# Shaping an antibody interface against an ASCH domain-containing protein

The starting design is an antibody Fv that lies across a stretch of strand on its target, an ASCH domain-containing protein. All structures and outcomes here are computed, and none comes from an assay.

Target sequence: MSTLHLTLKKQWFDMILSGVKTEEYRDIKPYYNLRLIGKEYDSVIFRNGYARDAPRLTIELKSIRFGTGKPEWGAEANKKYFVLYLGKIINTKNIDK

Starting design: VH: QVQLQESGAEVMKPGASVKISCKATGYSITLSFMEWMKQRPGGGLEYIGEILPASGGTYYNEKFKGKATFTADTSSNTAYMQLSSLTSEDSAVYYCARFKNFYRYWGQGTTLTVSS VL: DIELTQSPATLSVTPGDSVSLSCRASQSILFMLHWYQQKSHEPPRLLIKYGKMLQSGIPSRFSGSGSGTDFTLSINSVETEDFGMYFCGQAFSNPYTFGGGTKLEIK

Computed backbone of the complex, before any changes:
């Protein structure tokens, strides 16, 4: 079982935490090419910020594909992304503090 | 090990419908997309479309809209493709495939023969 | 739809020869091209993913190169088990598409 670690701005973090947002997007660029392509992840840990005690959620990762995203979830219209299809929240940390 | 076991070969008459099954073992079908492909004699592969069993969401290649219907039964870990209004053009080998993180793992194929 | 054009349609070679198979896309697909081998009465077998990454368990005589629109599968010193069909497939956008194939056959 392998876990991907990513950082999210509060807006998107909160939408994933609430269950409203079921996809996350990353730019197609060398940094993400190296981290995502050829890797098998079963889950993602999203952090809201870089502090050691930043809010975190761990969530199922169903698949990673190329595609366009939803503007209401932070994608630019007609732009291609790595699309992370999310599942159930597995656990959370530091959400209220 | 991941395995995809498709239902056996089918011989069908024109106008009938057929339902091809794809049973997964070694993983839960709720963890990935399940794709379907068609290969006619002579070798060309065509992508029919896909289902994400966790949500029931589907995508159909326009060429197969109205022809193919995907379902999944998560309790039996099995995906299904129904082909309707069969014609001789539907005679082919049909593959299911697990698609996760840019990878495909293929089933063994189901041969469908449509003849009068 | 993104068209993939494979050439040549047939390669006739003697074991020990080295060959290159071409796949050209009708528009850029970045590196999102996979190569498959298919033997008679078998499902396709993944050889190369993302244009150049060798799939686990595939012999090192297979290699891939290219990006954008032009991709090449190379086989260094063809062995008898390598004869069969070779397909490229793109995973850049739906509907996903495949090339028409190259038949590698014994001379």
């Amino acid at each position: 079982m392998s876990t991907l670690h990513l950082t999210l701005k509060k807006q998107w973090f909160d939408m994933i935490l609430s269950g409203v947002k079921t996809e996350e997007y990353r730019d197609i660029k060398p940094y993400y090419n190296l981290r995502l392509i050829g890797k098998e992840y079963d889950s993602v840990i999203f952090r809201n910020g870089y502090a050691r005690d930043a809010p975190r959620l761990t969530i199922e990762l169903k698949s990673i594909r190329f595609g366009t995203g939803k503007p209401e979830w932070g994608a630019e219209a007609n732009k291609k992304y790595f699309v992370l299809y999310l599942g159930k929240i597995i656990n959370t940390k530091n959400i209220d503090k | 090990q991941v395995q995809l076991q498709e239902s056996g070969a089918e011989v069908m008459k024109p106008g009938a419908s057929v339902k091809i099954s794809c049973k997964a073992t070694g993983y839960s079908i709720t963890l990935s997309f399940m794709e379907w492909m068609k290969q006619r004699p002579g070798g060309g592969l065509e992508y029919i479309g896909e289902i994400l069993p966790a949500s029931g969401g589907t995508y159909y290649n326009e060429k197969f809209k109205g022809k193919a219907t995907f379902t999944a039964d998560t309790s039996s870990n099995t995906a299904y493709m129904q082909l309707s209004s069969l014609t001789s053009e539907d005679s082919a080998v049909y593959y299911c495939a697990r698609f996760k993180n840019f990878y495909r793992y293929w089933g063994q194929g189901t041969t469908l023969t449509v003849s009068s | 739809d993104i068209e993939l054009t494979q050439s040549p349609a047939t390669l006739s070679v003697t074991p020990g020869d080295s060959v290159s198979l071409s796949c050209r896309a009708s528009q850029s697909i970045l590196f999102m091209l996979h190569w498959y081998q298919q033997k008679s009465h078998e499902p396709p077998r993944l050889l190369i993913k993302y244009g150049k990454m060798l799939q686990s368990g595939i012999p090192s005589r297979f290699s891939g190169s290219g990006s954008g629109t032009d991709f090449t599968l190379s086989i260094n010193s063809v062995e008898t088990e390598d004869f069969g069909m070779y397909f490229c497939g793109q995973a850049f956008s739906n509907p996903y598409t495949f090339g028409g194939g190259t038949k590698l056959e014994i001379k």

Residues are numbered sequentially along each chain, not by an antibody scheme. The target's Arg65 forms salt bridges with VH Glu35 and Glu50, and is surrounded by VH Phe33, Phe99 and Phe102 and VL Tyr96. VH Lys100 pairs with target Asp42, while VL side chains cover target Ile37 and Phe66.

Each round edits the reference, meaning the best design so far, and is compared with it.

## CDR-H3 and CDR-L3

Round 1: what does VH Asn101Glu + VH Tyr103Thr do?

Prediction: Computed binding goes down. Originally, Asn101 rests against target Ile64 and hydrogen-bonds to its backbone, while Tyr103 grazes target Glu40. The variant cannot be placed reliably, so its contacts are unknown. An acid near target Glu40 and Asp42 may be repelled, but neither edit is tested alone.

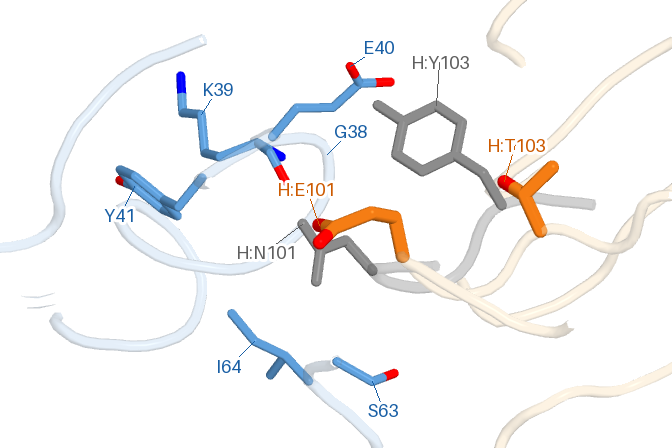
VH Asn101Glu + VH Tyr103Thr near target Glu40, Tyr41 and Ile64, with old side chains gray, new ones orange and target residues blue. Only one of the repeated predictions is pictured each time, with dashes for its possible hydrogen bonds; only those that persist from model to model count as bonds in the text.

Round 2: how does VH Tyr103Arg + VL Ser93Ile fare?

Prediction: The pair is inferior by the score. Tyr103 and Ser93 start with faint contacts to target Glu40 and Lys80, respectively. Arginine might seem a natural partner for glutamate, but no dependable binding geometry emerges to explain the result. The starting design remains the reference.

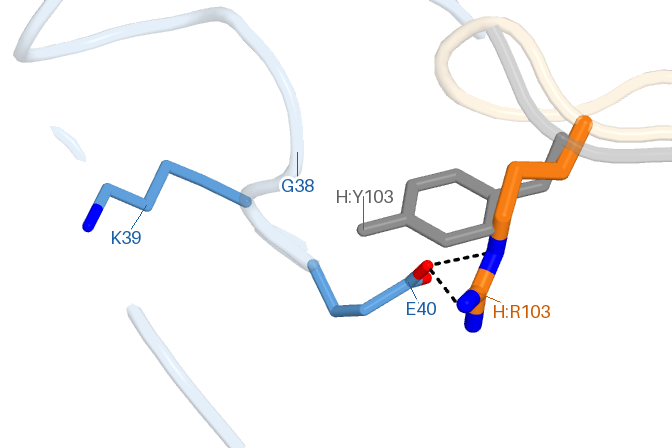
VH Tyr103Arg beside target Gly38, Lys39 and Glu40.

Round 3: what follows from VL Tyr96Phe?

Prediction: Predicted affinity is essentially unchanged, and the edit is not kept. Removing the hydroxyl ends a hydrogen bond to target Arg65, but the ring still lies against that arginine. The hydrogen bond therefore looks dispensable.

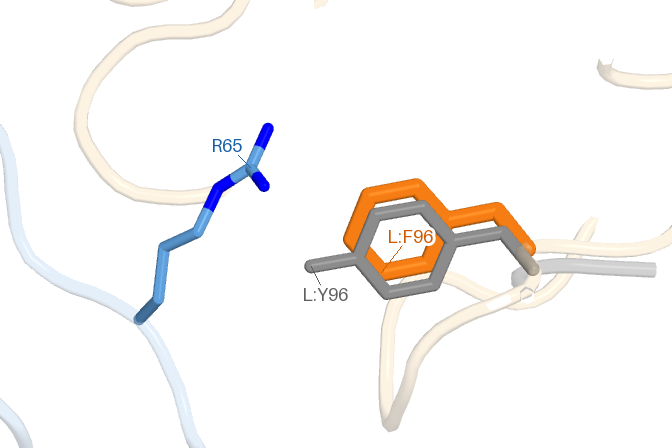
VL Tyr96Phe beside target Arg65.

## CDR-H2, CDR-H1 and the strand around target Lys62

Round 4: what is the effect of VH Ser55Pro + VH Gly56Asp?

Prediction: The pair is predicted to strengthen binding and becomes the reference. Neither CDR-H2 position holds a lasting target contact before or after, but nearby VH Leu52 now leans on target Lys62. Adding proline and removing glycine both restrict a backbone, which may settle the loop in a useful shape.

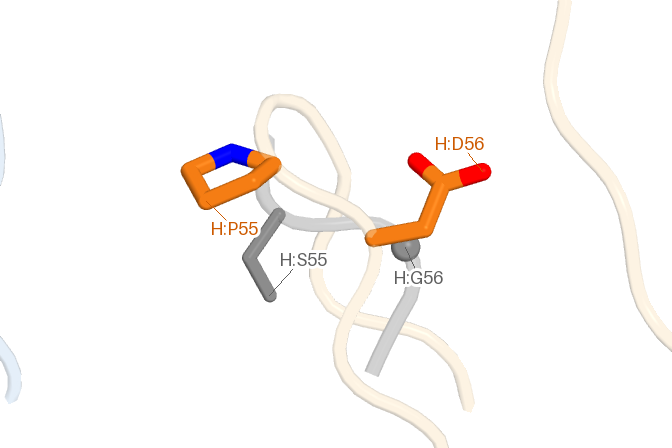
VH Ser55Pro + VH Gly56Asp, with no target residue close enough to draw.

Round 5: does VH Leu31Ser change anything?

Prediction: Computed binding holds about level, so the reference stays. Leucine only brushes target Glu60 and Lys62, and serine brushes those and Leu61. Elsewhere, VH Asn101 gains a backbone hydrogen bond to target Ser63 and VH Tyr103 settles against target Glu40, while VL Tyr96 loses its hydrogen bond. Leucine's bulk seems to add little here.

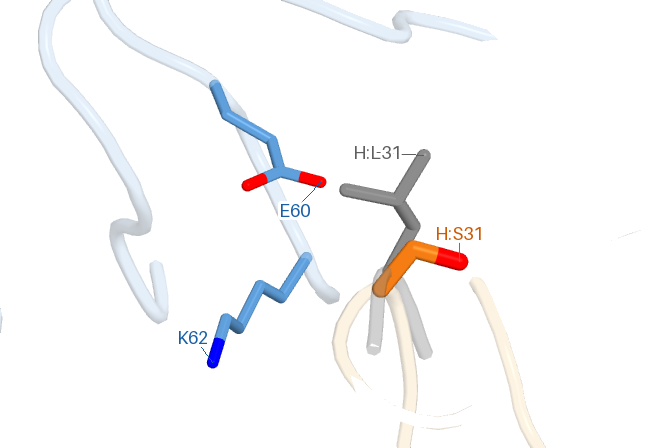
VH Leu31Ser near target Glu60 and Lys62.

Round 6: what comes of VH Ser32Arg + VL Tyr96Asn?

Prediction: Predicted affinity falls. Where Ser32 hardly reaches target Lys62, arginine lies along it, hydrogen-bonds to the target backbone at Leu61 and Lys62, and forms a salt bridge with target Asp42. Asn96, however, gives up the tyrosine's hold on target Arg65. Since phenylalanine is tolerated there, the missing ring is a plausible cause, though Arg32 could carry its own cost.

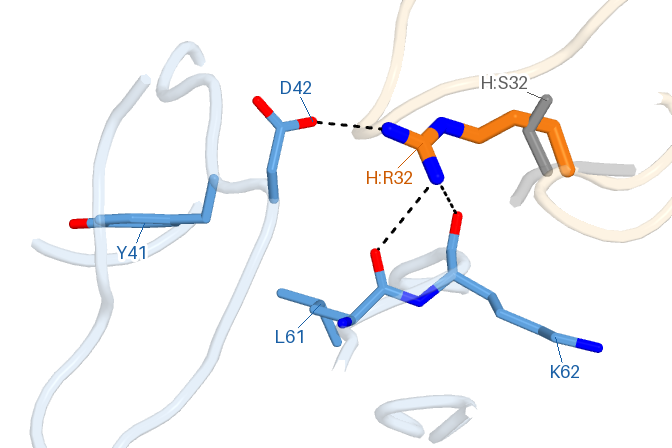
VH Ser32Arg with target Tyr41, Asp42, Leu61 and Lys62.

Round 7: and VH Leu31Phe?

Prediction: The predicted effect is strongly negative. Leucine's light touch on target Glu60 and Lys62 gives way to a complex too uncertain to read. With serine tolerated and phenylalanine not, this spot may lack room for a rigid ring.

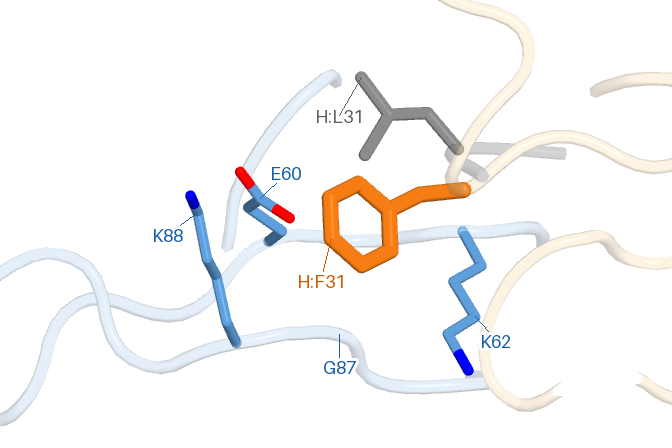
VH Leu31Phe near target Glu60, Lys62 and Lys88.

## The rim around target Arg65

Round 8: where does VH Phe99Met + VL Phe92Asp lead?

Prediction: The score hardly moves, and the pair is not kept. Phe99 presses against target Arg65, whereas methionine only skims it and Ser63. Asp92 replaces ring contact with target Lys80 by a salt bridge, as VL Ser93 loses its hydrogen bond to that lysine. VH Tyr103 gains a hydrogen bond to target Glu40, and VL Leu30 meets target Phe66. Gains and losses may cancel.

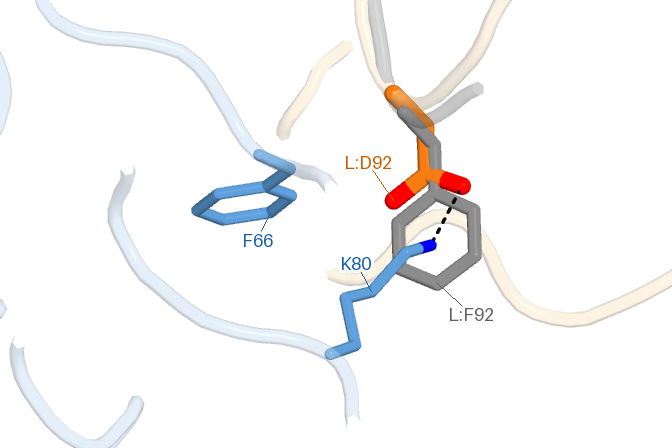
VL Phe92Asp near target Phe66 and Lys80.

Round 9: what happens with VH Ala54Asp + VH Asn101Tyr?

Prediction: Computed binding goes up, making this the new reference. Position 54 keeps its backbone hydrogen bond to target Lys62. Position 101 trades hydrogen bonds to the target backbone at Tyr41 and Ile64 for contact with target Glu40 and a hydrogen bond to Asp42. VH Tyr103 also bonds to Glu40, and VL Leu30 reaches target Phe66, though VL Phe31 leaves target Asn33. Tyrosine offers the acidic patch a broad surface and an uncharged donor, which may help, but the credit belongs to the pair.

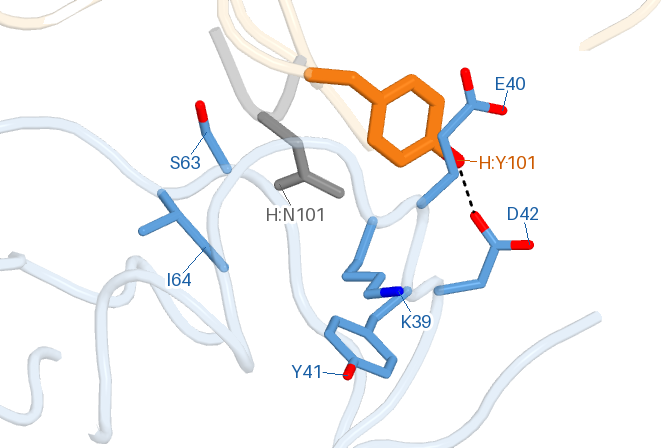
VH Asn101Tyr near target Glu40, Tyr41, Asp42 and Ile64.

Round 10: what does VH Phe33Leu bring?

Prediction: This edit is predicted to weaken binding sharply. Phenylalanine spans target Ser63, Arg65 and Tyr85, while leucine misses Tyr85. VL Leu30 also slips off target Phe66. The site appears to need the ring's reach and flat face, beyond simple hydrophobicity.

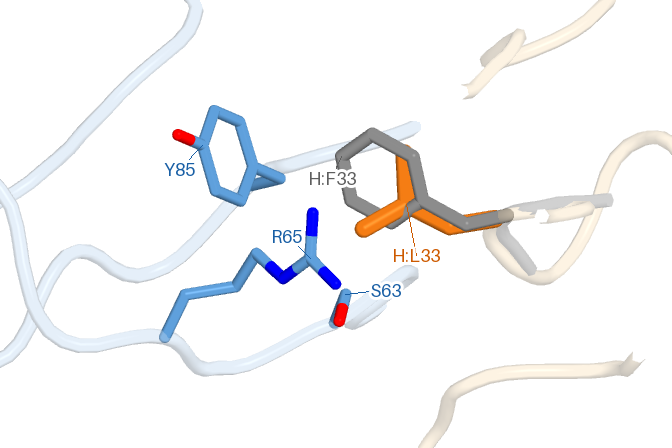
VH Phe33Leu with target Ser63, Arg65 and Tyr85.

Round 11: how about VH Ser32Tyr + VL Met53His?

Prediction: Predicted affinity falls steeply. In the reference, Ser32 just grazes target Lys62 and Met53 has no stable target contact. The variant has no trustworthy placement. Both bulky replacements at VH position 32 occur in losing pairs, which suggests crowding without establishing it.

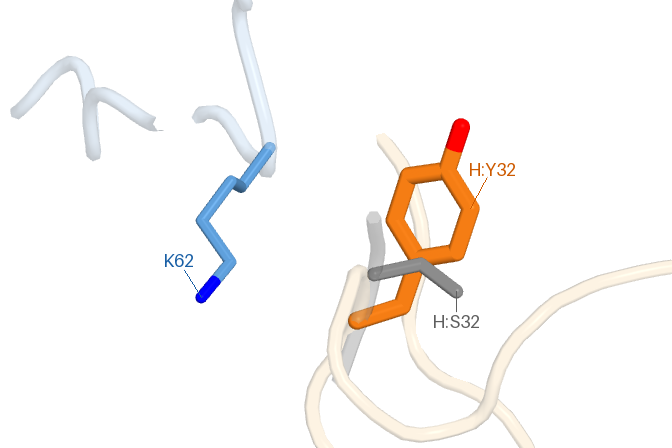
VH Ser32Tyr beside target Lys62.

## The VL loops and CDR-H3

Round 12: what results from VL Ala91Ile?

Prediction: The variant is far superior by the score and takes over as the reference. Neither alanine nor isoleucine makes steady contact with the target. VL Phe31 regains target Asn33 while VL Leu30 loses target Phe66, an exchange that hardly explains so large an effect. The branched side chain may brace the binding loops from within.

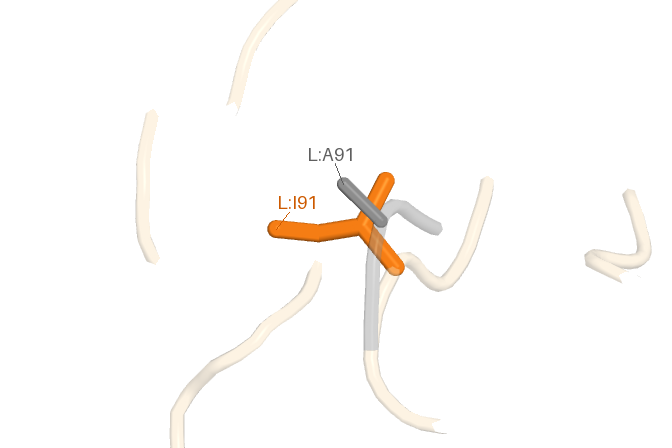
VL Ala91Ile, with no target residue near enough to show.

Round 13: what does VH Leu31Ser + VH Phe99Ser do?

Prediction: The predicted effect is negative. Leu31 now rests on target Glu60, and serine keeps only glancing contacts. Ser99 swaps ring contact with target Arg65 for a hydrogen bond. VH Lys100 gains contact with target Lys62, while VH Tyr101 no longer lies against target Asp42. Ser31 was neutral on an earlier reference and Met99 was tolerated in a pair, so lost nonpolar bulk at 99 is the likelier cause.

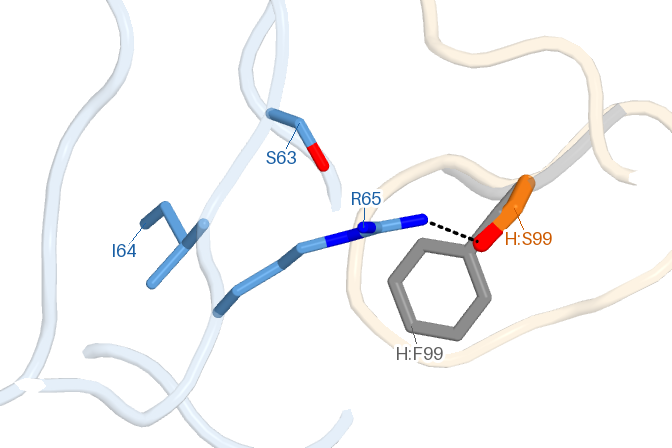
VH Phe99Ser with target Ser63, Ile64 and Arg65.

Round 14: how does VL Leu30Met + VL Phe31Tyr compare?

Prediction: Computed binding is much the same, and the reference stands. Leu30 scarcely reaches target Ile28, whereas methionine nestles against Ile28 and Phe66. Tyr31 keeps the phenylalanine's contact with target Ile37 but loses Asn33. This edge seems to accept conservative swaps.

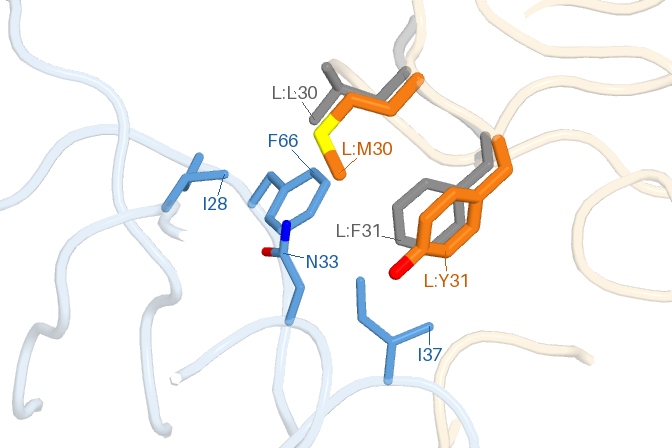
VL Leu30Met + VL Phe31Tyr near target Ile28, Asn33, Ile37 and Phe66.

Round 15: what is the outcome of VH Tyr101Asp + VL Met32Leu?

Prediction: Computed binding goes down a long way. Asp101 bonds to the backbone of target Ile64 but abandons the tyrosine's contacts with target Glu40 and Asp42. VH Lys100 trades its Asp42 salt bridge for hydrogen bonds to the target backbone, and VH Tyr103 loses its bond to Glu40. Leu32 keeps target Phe66 but loses Ile37, as does VH Phe102. Charge repulsion would fit both this round and round 1, though the thinner hydrophobic contact may also matter.

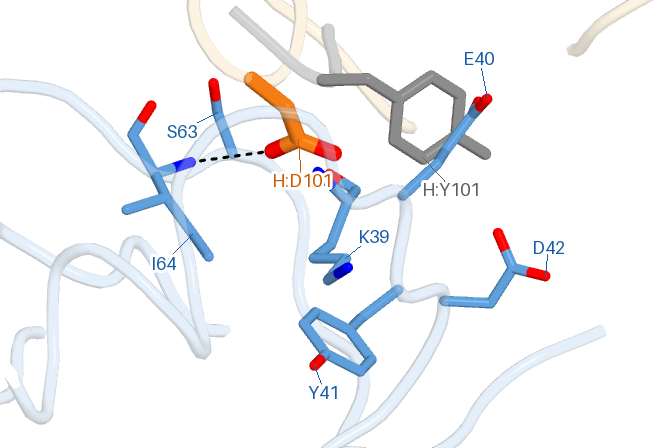
VH Tyr101Asp near target Glu40, Asp42 and Ile64.

## What this target wants

The best design is the one from round 12, carrying VH Ala54Asp + Ser55Pro + Gly56Asp + Asn101Tyr and VL Ala91Ile. It is far superior to the start by the score, and its interface is modelled with confidence.

Final design: VH: QVQLQESGAEVMKPGASVKISCKATGYSITLSFMEWMKQRPGGGLEYIGEILPDPDGTYYNEKFKGKATFTADTSSNTAYMQLSSLTSEDSAVYYCARFKYFYRYWGQGTTLTVSS VL: DIELTQSPATLSVTPGDSVSLSCRASQSILFMLHWYQQKSHEPPRLLIKYGKMLQSGIPSRFSGSGSGTDFTLSINSVETEDFGMYFCGQIFSNPYTFGGGTKLEIK

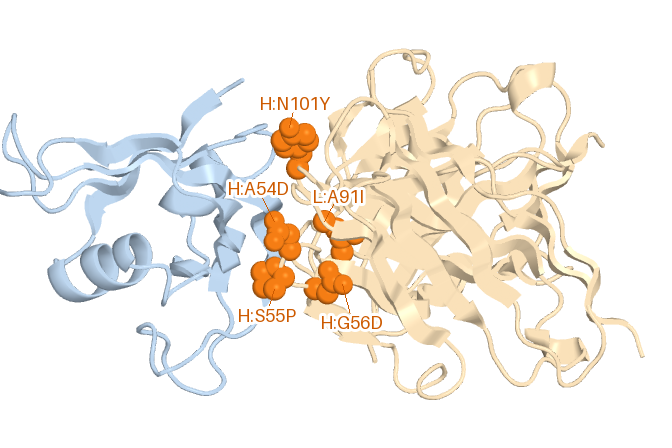
The final complex, with the target pale blue, the binder pale orange and side chains that differ from the start as orange spheres.

The predictions favor enclosing target Arg65 with acids and rings. VH Glu35 and Glu50, never edited, supply the charge. VH Phe33 has the clearest case for staying aromatic, VL position 96 accepts tyrosine or phenylalanine, and VH position 99 seems to prefer nonpolar bulk. VH Phe102, also untested, joins VL Met32 over target Ile37 and Phe66.

At target Glu40 and Asp42, the favored arrangement is a positive charge and uncharged donors: VH Lys100, Tyr101 and Tyr103. On the basic side, CDR-H2 holds target Lys62, and VH Asp54 forms a salt bridge with target Lys88 in the final model. Positions without direct contact count too, notably VL Ile91 and the VH Pro55 and Asp56 pair.

The predictions argue against phenylalanine at VH 31 and leucine at VH 33. More tentatively, because the evidence comes from paired edits, they discourage acids at VH 101, bulky residues at VH 32, and small polar side chains in place of the rings around target Arg65.